A surface that interleaves acidic, basic and aliphatic side chains poses an awkward problem for a binder, which must cover the hydrocarbon without stranding a polar group or crowding a like charge. One such surface, formed by helices and their connecting loops on a tetratricopeptide repeat protein, was the target for an antibody Fv.

Target sequence: MDHFADRLRAAPQSRLQRGAATEALRLARELARQAQLLEDPSGEPREMPDAGMFAAADQITVAVHDLALVLTDEGQVDEAVQLVEEAQKRAGV

Starting Fv: VH: EVQLVESGGGLIQPGGSLRLSCAASGFTFSNYHMSWVRQAPGKGLEWVSVINKGGKTAYADSVKGRFTISRDNSKNTLYLQMSSLRAEDTAVYYCARIDLPKLGYWGQGTMVTVSS VL: DIQMTQSPFTLSASVGDRVTITCRASQSINYSLNWYQQKPGKAPKLLIYAFFILRSGVPSRFSGSESGTDFTLTISSLQPEDFATYYCQQVHSYPFTFGQGTKVEIK

Predicted structure:
């Protein structure tokens, strides 16, 4: 889970500004939204704020941990890991 | 192997009530959120309802107040209690398991026909 | 509610054709779009989730992409088993609305 976040933290600043941080924020927001929808189907998920390009790796880590708190089955954890891995490929990190 | 088998469909008059069941096997039912989706004959898919593993629910506006989703984890069974049935409720009703963030497993469906 | 406008409603194609199906969301839904395939008399089957990720076992001729609120399912070389109805679904907010469906028929 933290592998994508570690790579993002190591990425050059110019790459973060052009694309990697944008993809990281989109992923973090999606993971956080899914956790909220699973916990409260009647509520409206709150969007994770844009905390700037340097916070994106931490936002992914938080979103992954929120999903882990909701997931109770190894298969569901594996699918969340796959989503992170595919988003990592898409972001080029 | 994940299996979902719906039952309880049939012919019912408008205003009537019917309870659908979905028997689950091949996974730890209590760990999963569950959904009902319906499809009127020759029409598209319509999301009906969800129940999370903790028992909290949401409904489509078209069924809210008339349908109740519930679950019995000791019996590995999902339910849909339908009341005040209307002709537009005529559909195949599918039980689906929610895998994040998708409906990864579906039953074969059970037909509900609401007709005079 | 988020409306999903799917097009075309019906598509005639030949084996080997490249097929493109579009869904437009009435608002931003980020990654939260799935694609399903349904054959007559059968339950729907998940193909793609998070708009671009193929479910395990789905052939690589299927792909998904997005541009803003427009989402596209592409079949790069249509096979005989691909004649079916395809549905998109948003999973951004309840109710998890579906598109109207696209029936892919043999030409």

The prefixes H: and L: mark the antibody's heavy and light chains, each numbered sequentially, and residues without a prefix belong to the target. All structures and binding outcomes described here were computed, and none was measured. Each mutant was compared with the parent, the best design up to that point.

The first mutant was H:H33F + L:S32K. H:H33, in CDR-H1, had rested against L38, and L:S32, in CDR-L1, had hydrogen-bonded to E30. The predicted effect on affinity was severely detrimental, and the starting design remained the parent. No reliable complex could be modelled, so neither the loss of the histidine's polar ring nor the added length and charge of lysine could be singled out.

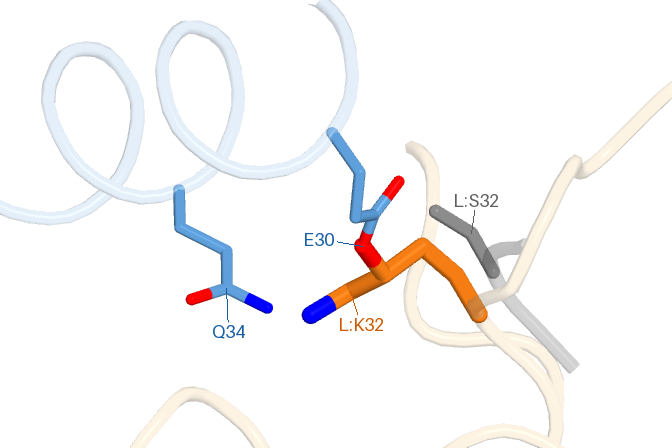
L:S32K beside E30 and Q34, with the old side chain in gray, the new one in orange and target residues in blue. Throughout, dashed lines are the polar contacts of just the one model drawn; the text goes by what most predictions agree on, which may be fewer bonds.

In H:I98V + L:Y49G, the CDR-H3 isoleucine had only grazed Q76, while the framework tyrosine had hydrogen-bonded to Q82. Introducing the pair was predicted to leave binding about intact, and the parent was kept. Valine still grazed Q76 and glycine made no lasting contact, but L:N30 and L:Y31 gained hydrogen bonds to R26. The bond to Q82 appeared dispensable, or at least replaceable.

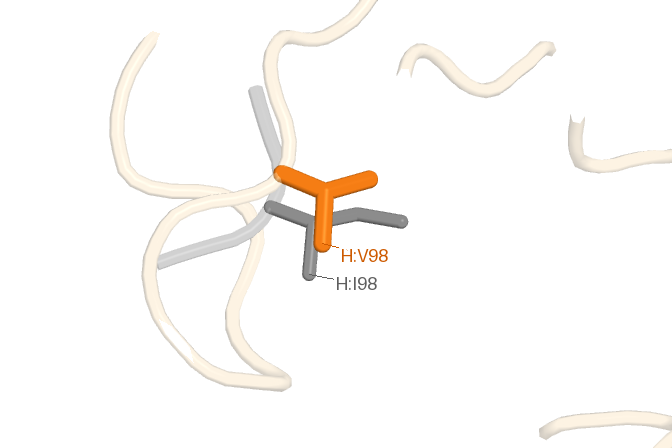
H:I98V, with no target residue near enough to be drawn.

H:Y32R + L:Y31L + L:S32R altered the first CDR of both chains. H:Y32 had hydrogen-bonded to D73 and lain against D73 and Q76; L:Y31 had bonded to E23 and covered R26 and E30; L:S32 had bonded to E30. Modelled engagement with the target faded sharply, and the mutant was dropped. It had no trustworthy pose to inspect. Both arginines were placed near carboxylates of the parent complex, yet that opportunity evidently did not offset the combined changes.

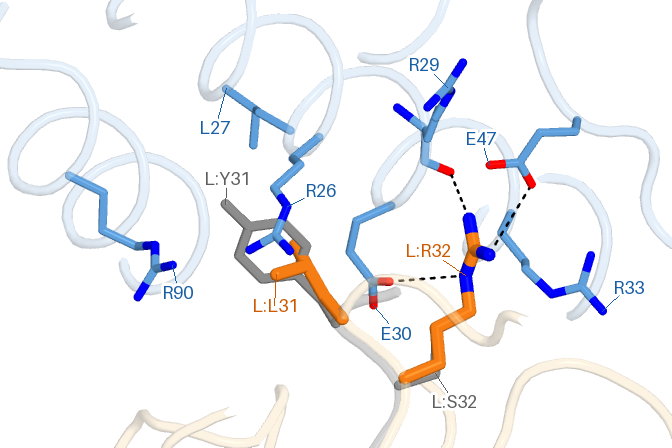
L:Y31L and L:S32R, with target residues including R26, E30 and R33.

H:N52V replaced a CDR-H2 asparagine that had hydrogen-bonded to the backbone of L38 and E39 and touched P41. This substitution had an essentially neutral influence on predicted binding and was not retained. Valine lay against L38 and P41, and H:K56 gained a salt bridge with D40. These gains may have balanced the lost backbone bonds.

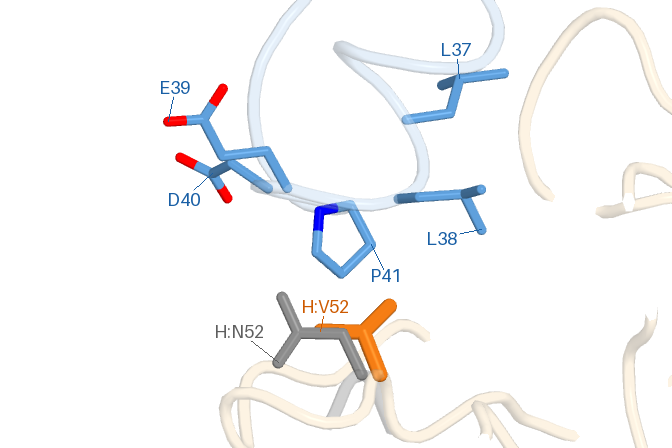
H:N52V beside the target segment from L37 to P41.

The next mutant combined H:K53L + H:D99Y + L:S32R. H:K53 had hydrogen-bonded to T72 and the V70 backbone, H:D99 had sat close to the like charge of E79, and L:S32 had bonded to E30. The computed verdict was strongly destabilizing for binding, so the parent stood. No dependable pose emerged. Leucine could not reproduce the lysine's side-chain bonds, but a long cation at L:32, shared with the earlier heavy losses, was also suspect.

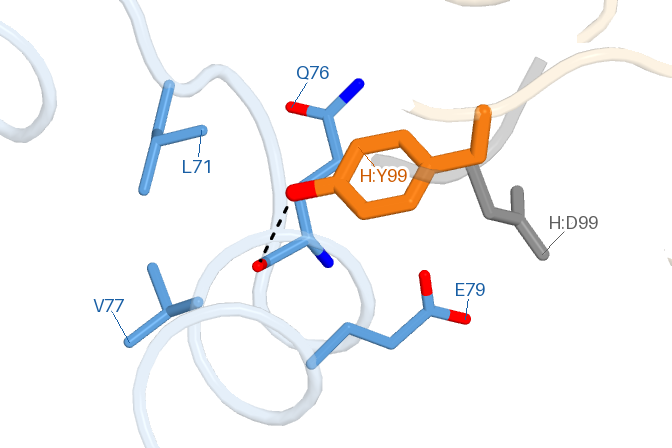
H:D99Y among L71, Q76, V77 and E79.

H:P101L changed a CDR-H3 proline whose contact had been with Q34. The predicted effect on affinity was beneficial, and this mutant became the parent. Leucine kept Q34 and reached onward to L37 and L38, while H:L100 settled against A80 and H:H33 bonded to the L38 backbone. Covering the target's leucines with a longer nonpolar side chain probably outweighed the hydrogen bonds that the light chain lost to E23 and R33.

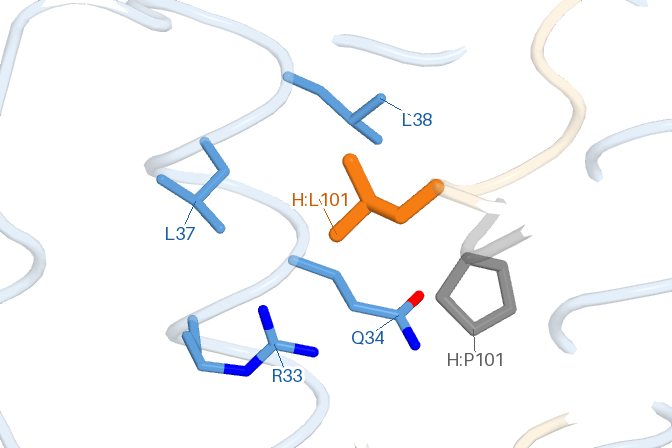
H:P101L with R33, Q34, L37 and L38.

On this background came H:A58S + H:D99N + H:K102H. The CDR-H2 alanine had touched P41, while in CDR-H3 the aspartate had faced E79 and the lysine had formed a salt bridge with it. Introducing the set was predicted to raise binding, and all three substitutions were carried forward. Serine stayed against P41, both H:N99 and H:H102 hydrogen-bonded to E79, and H:N99 also made a backbone hydrogen bond with Q76. Exchanging a repulsion and an attraction for hydrogen-bond donors plausibly suited the glutamate, although no substitution was tested alone.

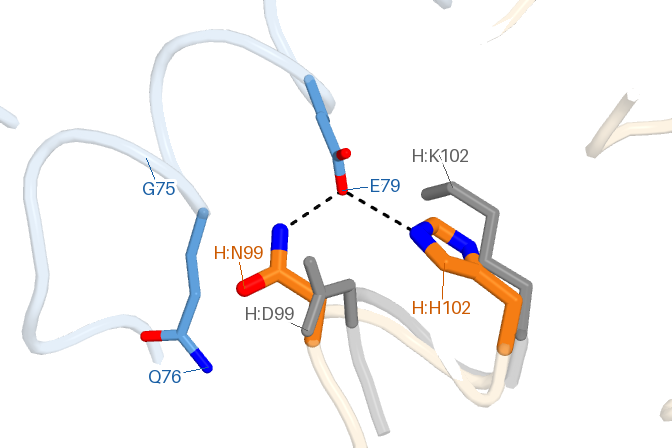
H:D99N and H:K102H near G75, Q76 and E79.

H:L101I + L:F51Y replaced the leucine spanning Q34, L37 and L38, and a CDR-L2 phenylalanine lying against R90. Engagement weakened in the model, and the parent was kept. Tyrosine preserved the R90 contact, but isoleucine held only Q34, and L:N30 lost its hydrogen bonds to R26. Branching nearer the backbone may have denied isoleucine the reach of leucine, though the tyrosine could also have contributed.

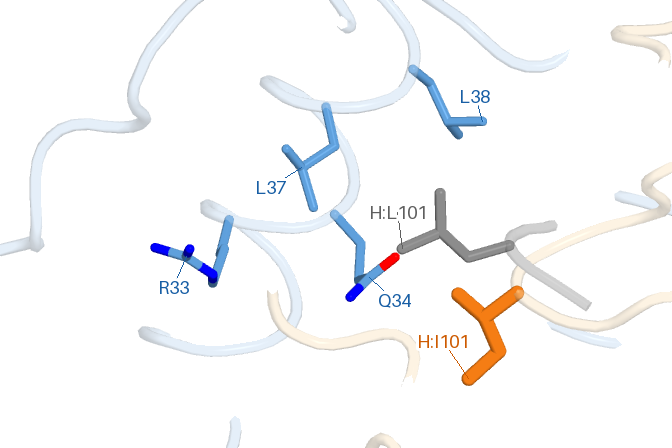
H:L101I with R33, Q34, L37 and L38.

In H:N52T + H:L101M + L:A50M, the asparagine had bonded to the E39 backbone and touched P41, the leucine had covered Q34, L37 and L38, and the CDR-L2 alanine had just brushed L83. Together these substitutions disfavored predicted binding and were discarded. Threonine kept only P41, H:M101 retained all the leucine's partners, and L:M50 met L83. Hydrogen bonds from H:H33 to L38 and H:N99 to Q76 disappeared, suggesting that the extra nonpolar contact came at the expense of fit elsewhere.

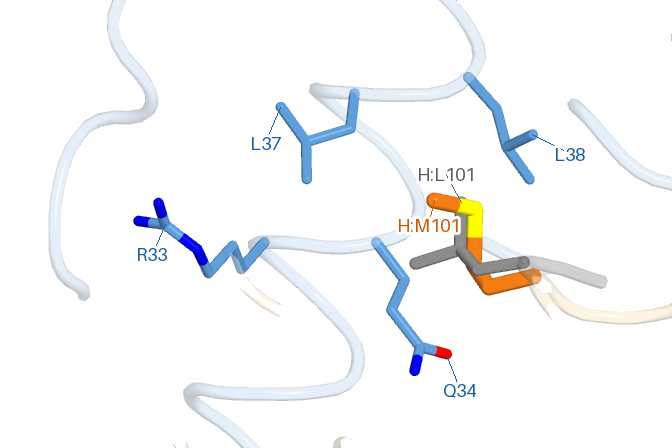
H:L101M with R33, Q34, L37 and L38.

H:N99Y + L:Y31Q removed the asparagine bonded to Q76 and E79, along with a tyrosine that by then covered R26, E30, L83 and A87. The pair was predicted to be strongly destabilizing for binding and was set aside. The model could not place this Fv with confidence. Tyrosine may have been too bulky beside E79, or glutamine a poor substitute for a broad ring; the two effects could not be separated.

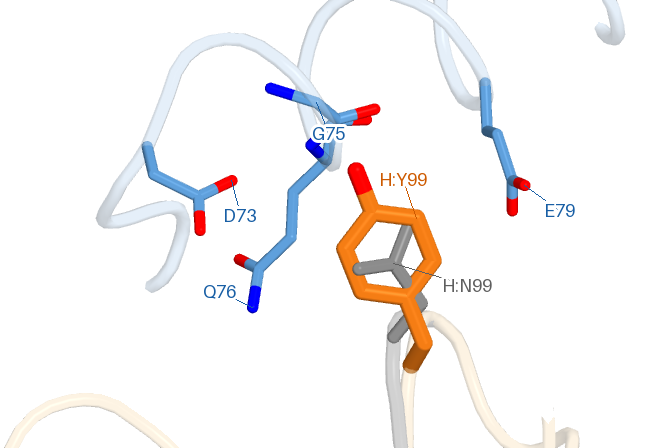
H:N99Y near D73, G75, Q76 and E79.

L:S32K was then made alone, replacing the serine hydrogen-bonded to E30. Its computed effect on affinity was severely detrimental, and the parent stayed. Lysine did form a salt bridge with E30 and a hydrogen bond to Q34, but it also approached the positive charge of R33. Across the interface, H:V50 and H:N52 lost P41, and H:H33 lost its bond to L38. A long cation here seemed to meet repulsion and disturb the seating of the Fv, which could account for the earlier mutants with lysine or arginine at this position.

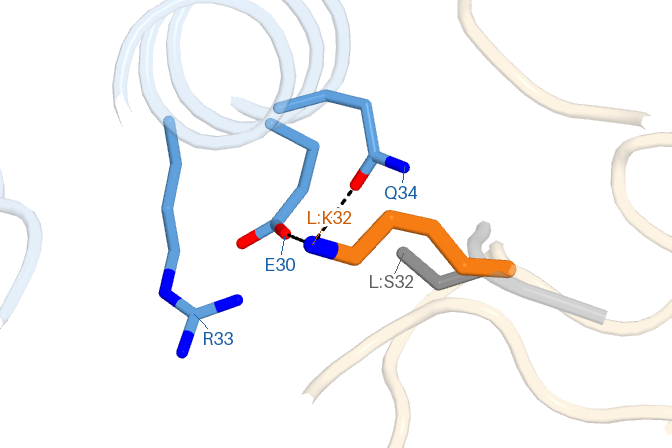
L:S32K among E30, R33 and Q34.

H:Y32K replaced the tyrosine that had bonded to D73 and lain against D73 and Q76. Introducing it was expected to leave binding largely intact, and it was not adopted. Lysine formed a salt bridge with D73 but gave up the ring's contacts, and H:K53 lost its bond to the V70 backbone. The exchange looked even: a cation was tolerable beside this aspartate but brought no net gain.

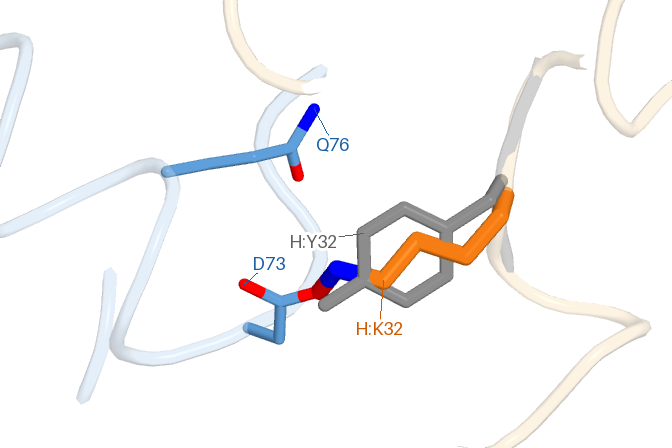
H:Y32K beside D73 and Q76.

In H:H33N + H:N52S, the histidine had touched L38 and bonded to its backbone, while the asparagine had bonded to the E39 backbone and touched P41. Predicted engagement intensified, and the double mutant became the parent. H:N33 preserved the bond to L38, H:S52 kept only P41, and H:K56 gained a salt bridge with D40. Smaller side chains may have let this loop of the target settle more comfortably. The same salt bridge had appeared with H:N52V without benefit, however, so the contacts did not fully explain the gain.

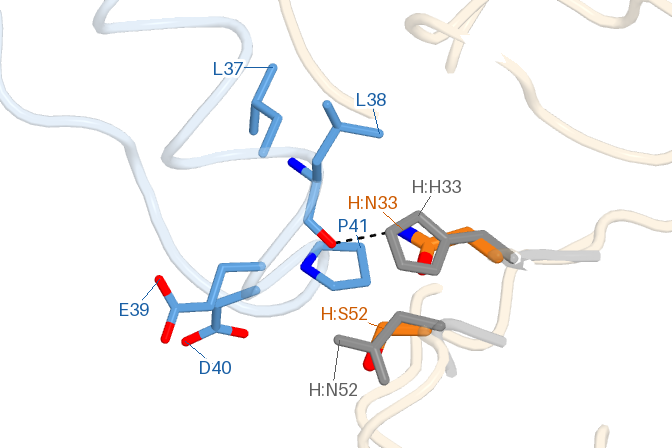
H:N52S and H:H33N along the target segment from L37 to P41.

L:F51I + L:Y94N removed aromatic rings that had rested against R90 and, from CDR-L3, against L37 and P41. Their influence on modelled binding was about neutral, and the parent was retained. Isoleucine merely skimmed R26, asparagine hydrogen-bonded to the P41 backbone, and L:Y31 regained its bond to E23. The new polar contacts may have compensated for the rings.

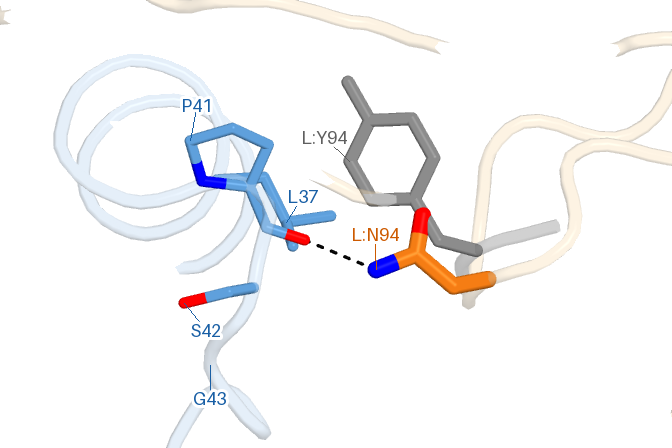
L:Y94N near L37, P41, S42 and G43.

L:Y49I replaced the framework tyrosine, which now lay against E79 and hydrogen-bonded to its backbone and to Q82. The computed verdict was neutral for binding, and the tyrosine stayed. Isoleucine made no persistent contact with the target. As with glycine earlier, the result implied that a well-connected residue could contribute little, perhaps because water satisfied its polar partners equally well.

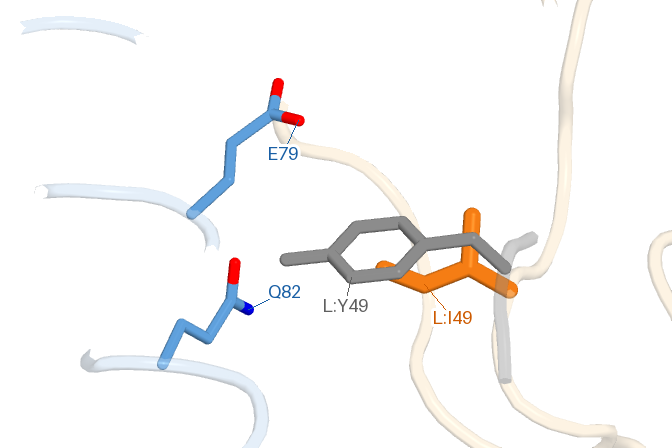
L:Y49I beside E79 and Q82.

H:S52N + H:L101P restored two starting residues, replacing the serine against P41 and the leucine across Q34, L37 and L38. The predicted effect on affinity was detrimental, and the reversions were rejected. Asparagine recovered its bond to the E39 backbone, but H:K56 lost D40, and proline reached Q34 and L37 without L38. This agreed with the earlier advantage of leucine over proline, while leaving the share of H:52 uncertain.

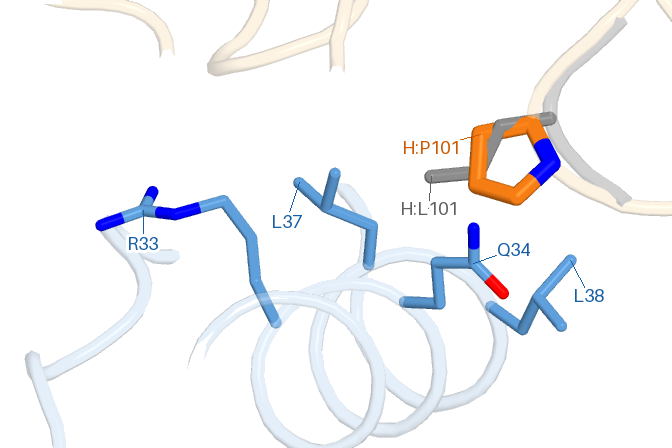
H:L101P with R33, Q34, L37 and L38.

L:L33V shortened a CDR-L1 residue that had made no sustained contact with the target. Introducing it was predicted to leave binding much as it was, and the parent was unchanged. Valine likewise stayed out of the interface, which probably explained the indifference.

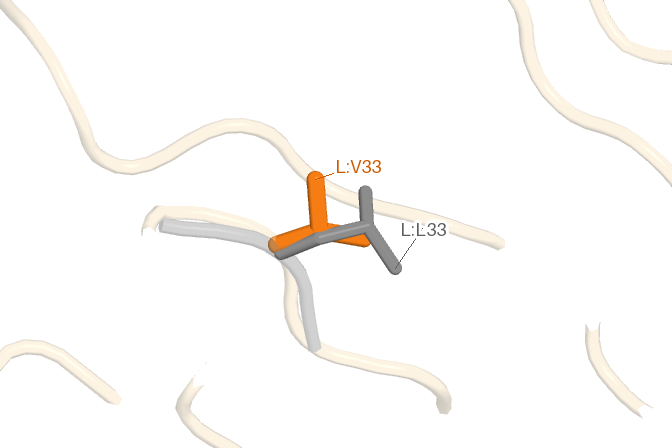
L:L33V, with no target residue within drawing range.

The best design overall was therefore H:H33N + H:N52S + H:A58S + H:D99N + H:P101L + H:K102H, with the original light chain. Its interface was modelled with confidence, and its predicted binding was far better than that of the start.

Final Fv: VH: EVQLVESGGGLIQPGGSLRLSCAASGFTFSNYNMSWVRQAPGKGLEWVSVISKGGKTSYADSVKGRFTISRDNSKNTLYLQMSSLRAEDTAVYYCARINLLHLGYWGQGTMVTVSS VL: DIQMTQSPFTLSASVGDRVTITCRASQSINYSLNWYQQKPGKAPKLLIYAFFILRSGVPSRFSGSESGTDFTLTISSLQPEDFATYYCQQVHSYPFTFGQGTKVEIK

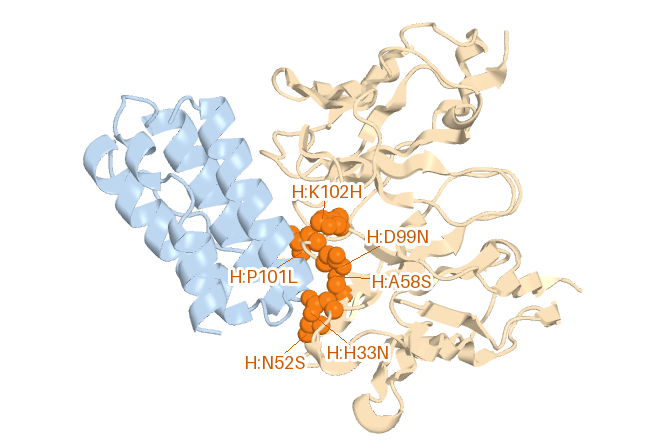
The whole final complex, with the target in pale blue, the binder in pale orange and side chains that differ from the start as orange spheres.

The predictions favored a nonpolar side chain with enough reach to cover Q34, L37 and L38. Leucine at H:101 supplied it, the one improvement traced to a single substitution, while H:L100 lay against L71, E79 and A80. Beside E79 they favored the hydrogen-bond donors H:N99 and H:H102, and along L38 to P41 the compact polar residues H:N33, H:S52 and H:S58, with H:K56 pairing with D40. These preferences were established only in combinations.

On the light chain, the favored arrangement kept a small hydrogen-bonding serine at L:32, between E30 and R33, and the broad ring of L:Y31 over R26, L27, E30, L83 and A87, although that tyrosine was never replaced alone. H:Y32, L:Y49, L:F51 and L:Y94 each tolerated some replacement. Above all, the predictions argued against lysine or arginine at L:32, where a salt bridge to E30 came with a like charge next door. More tentatively, they disfavored tyrosine at H:99 and any residue at H:101 that fell short of L38.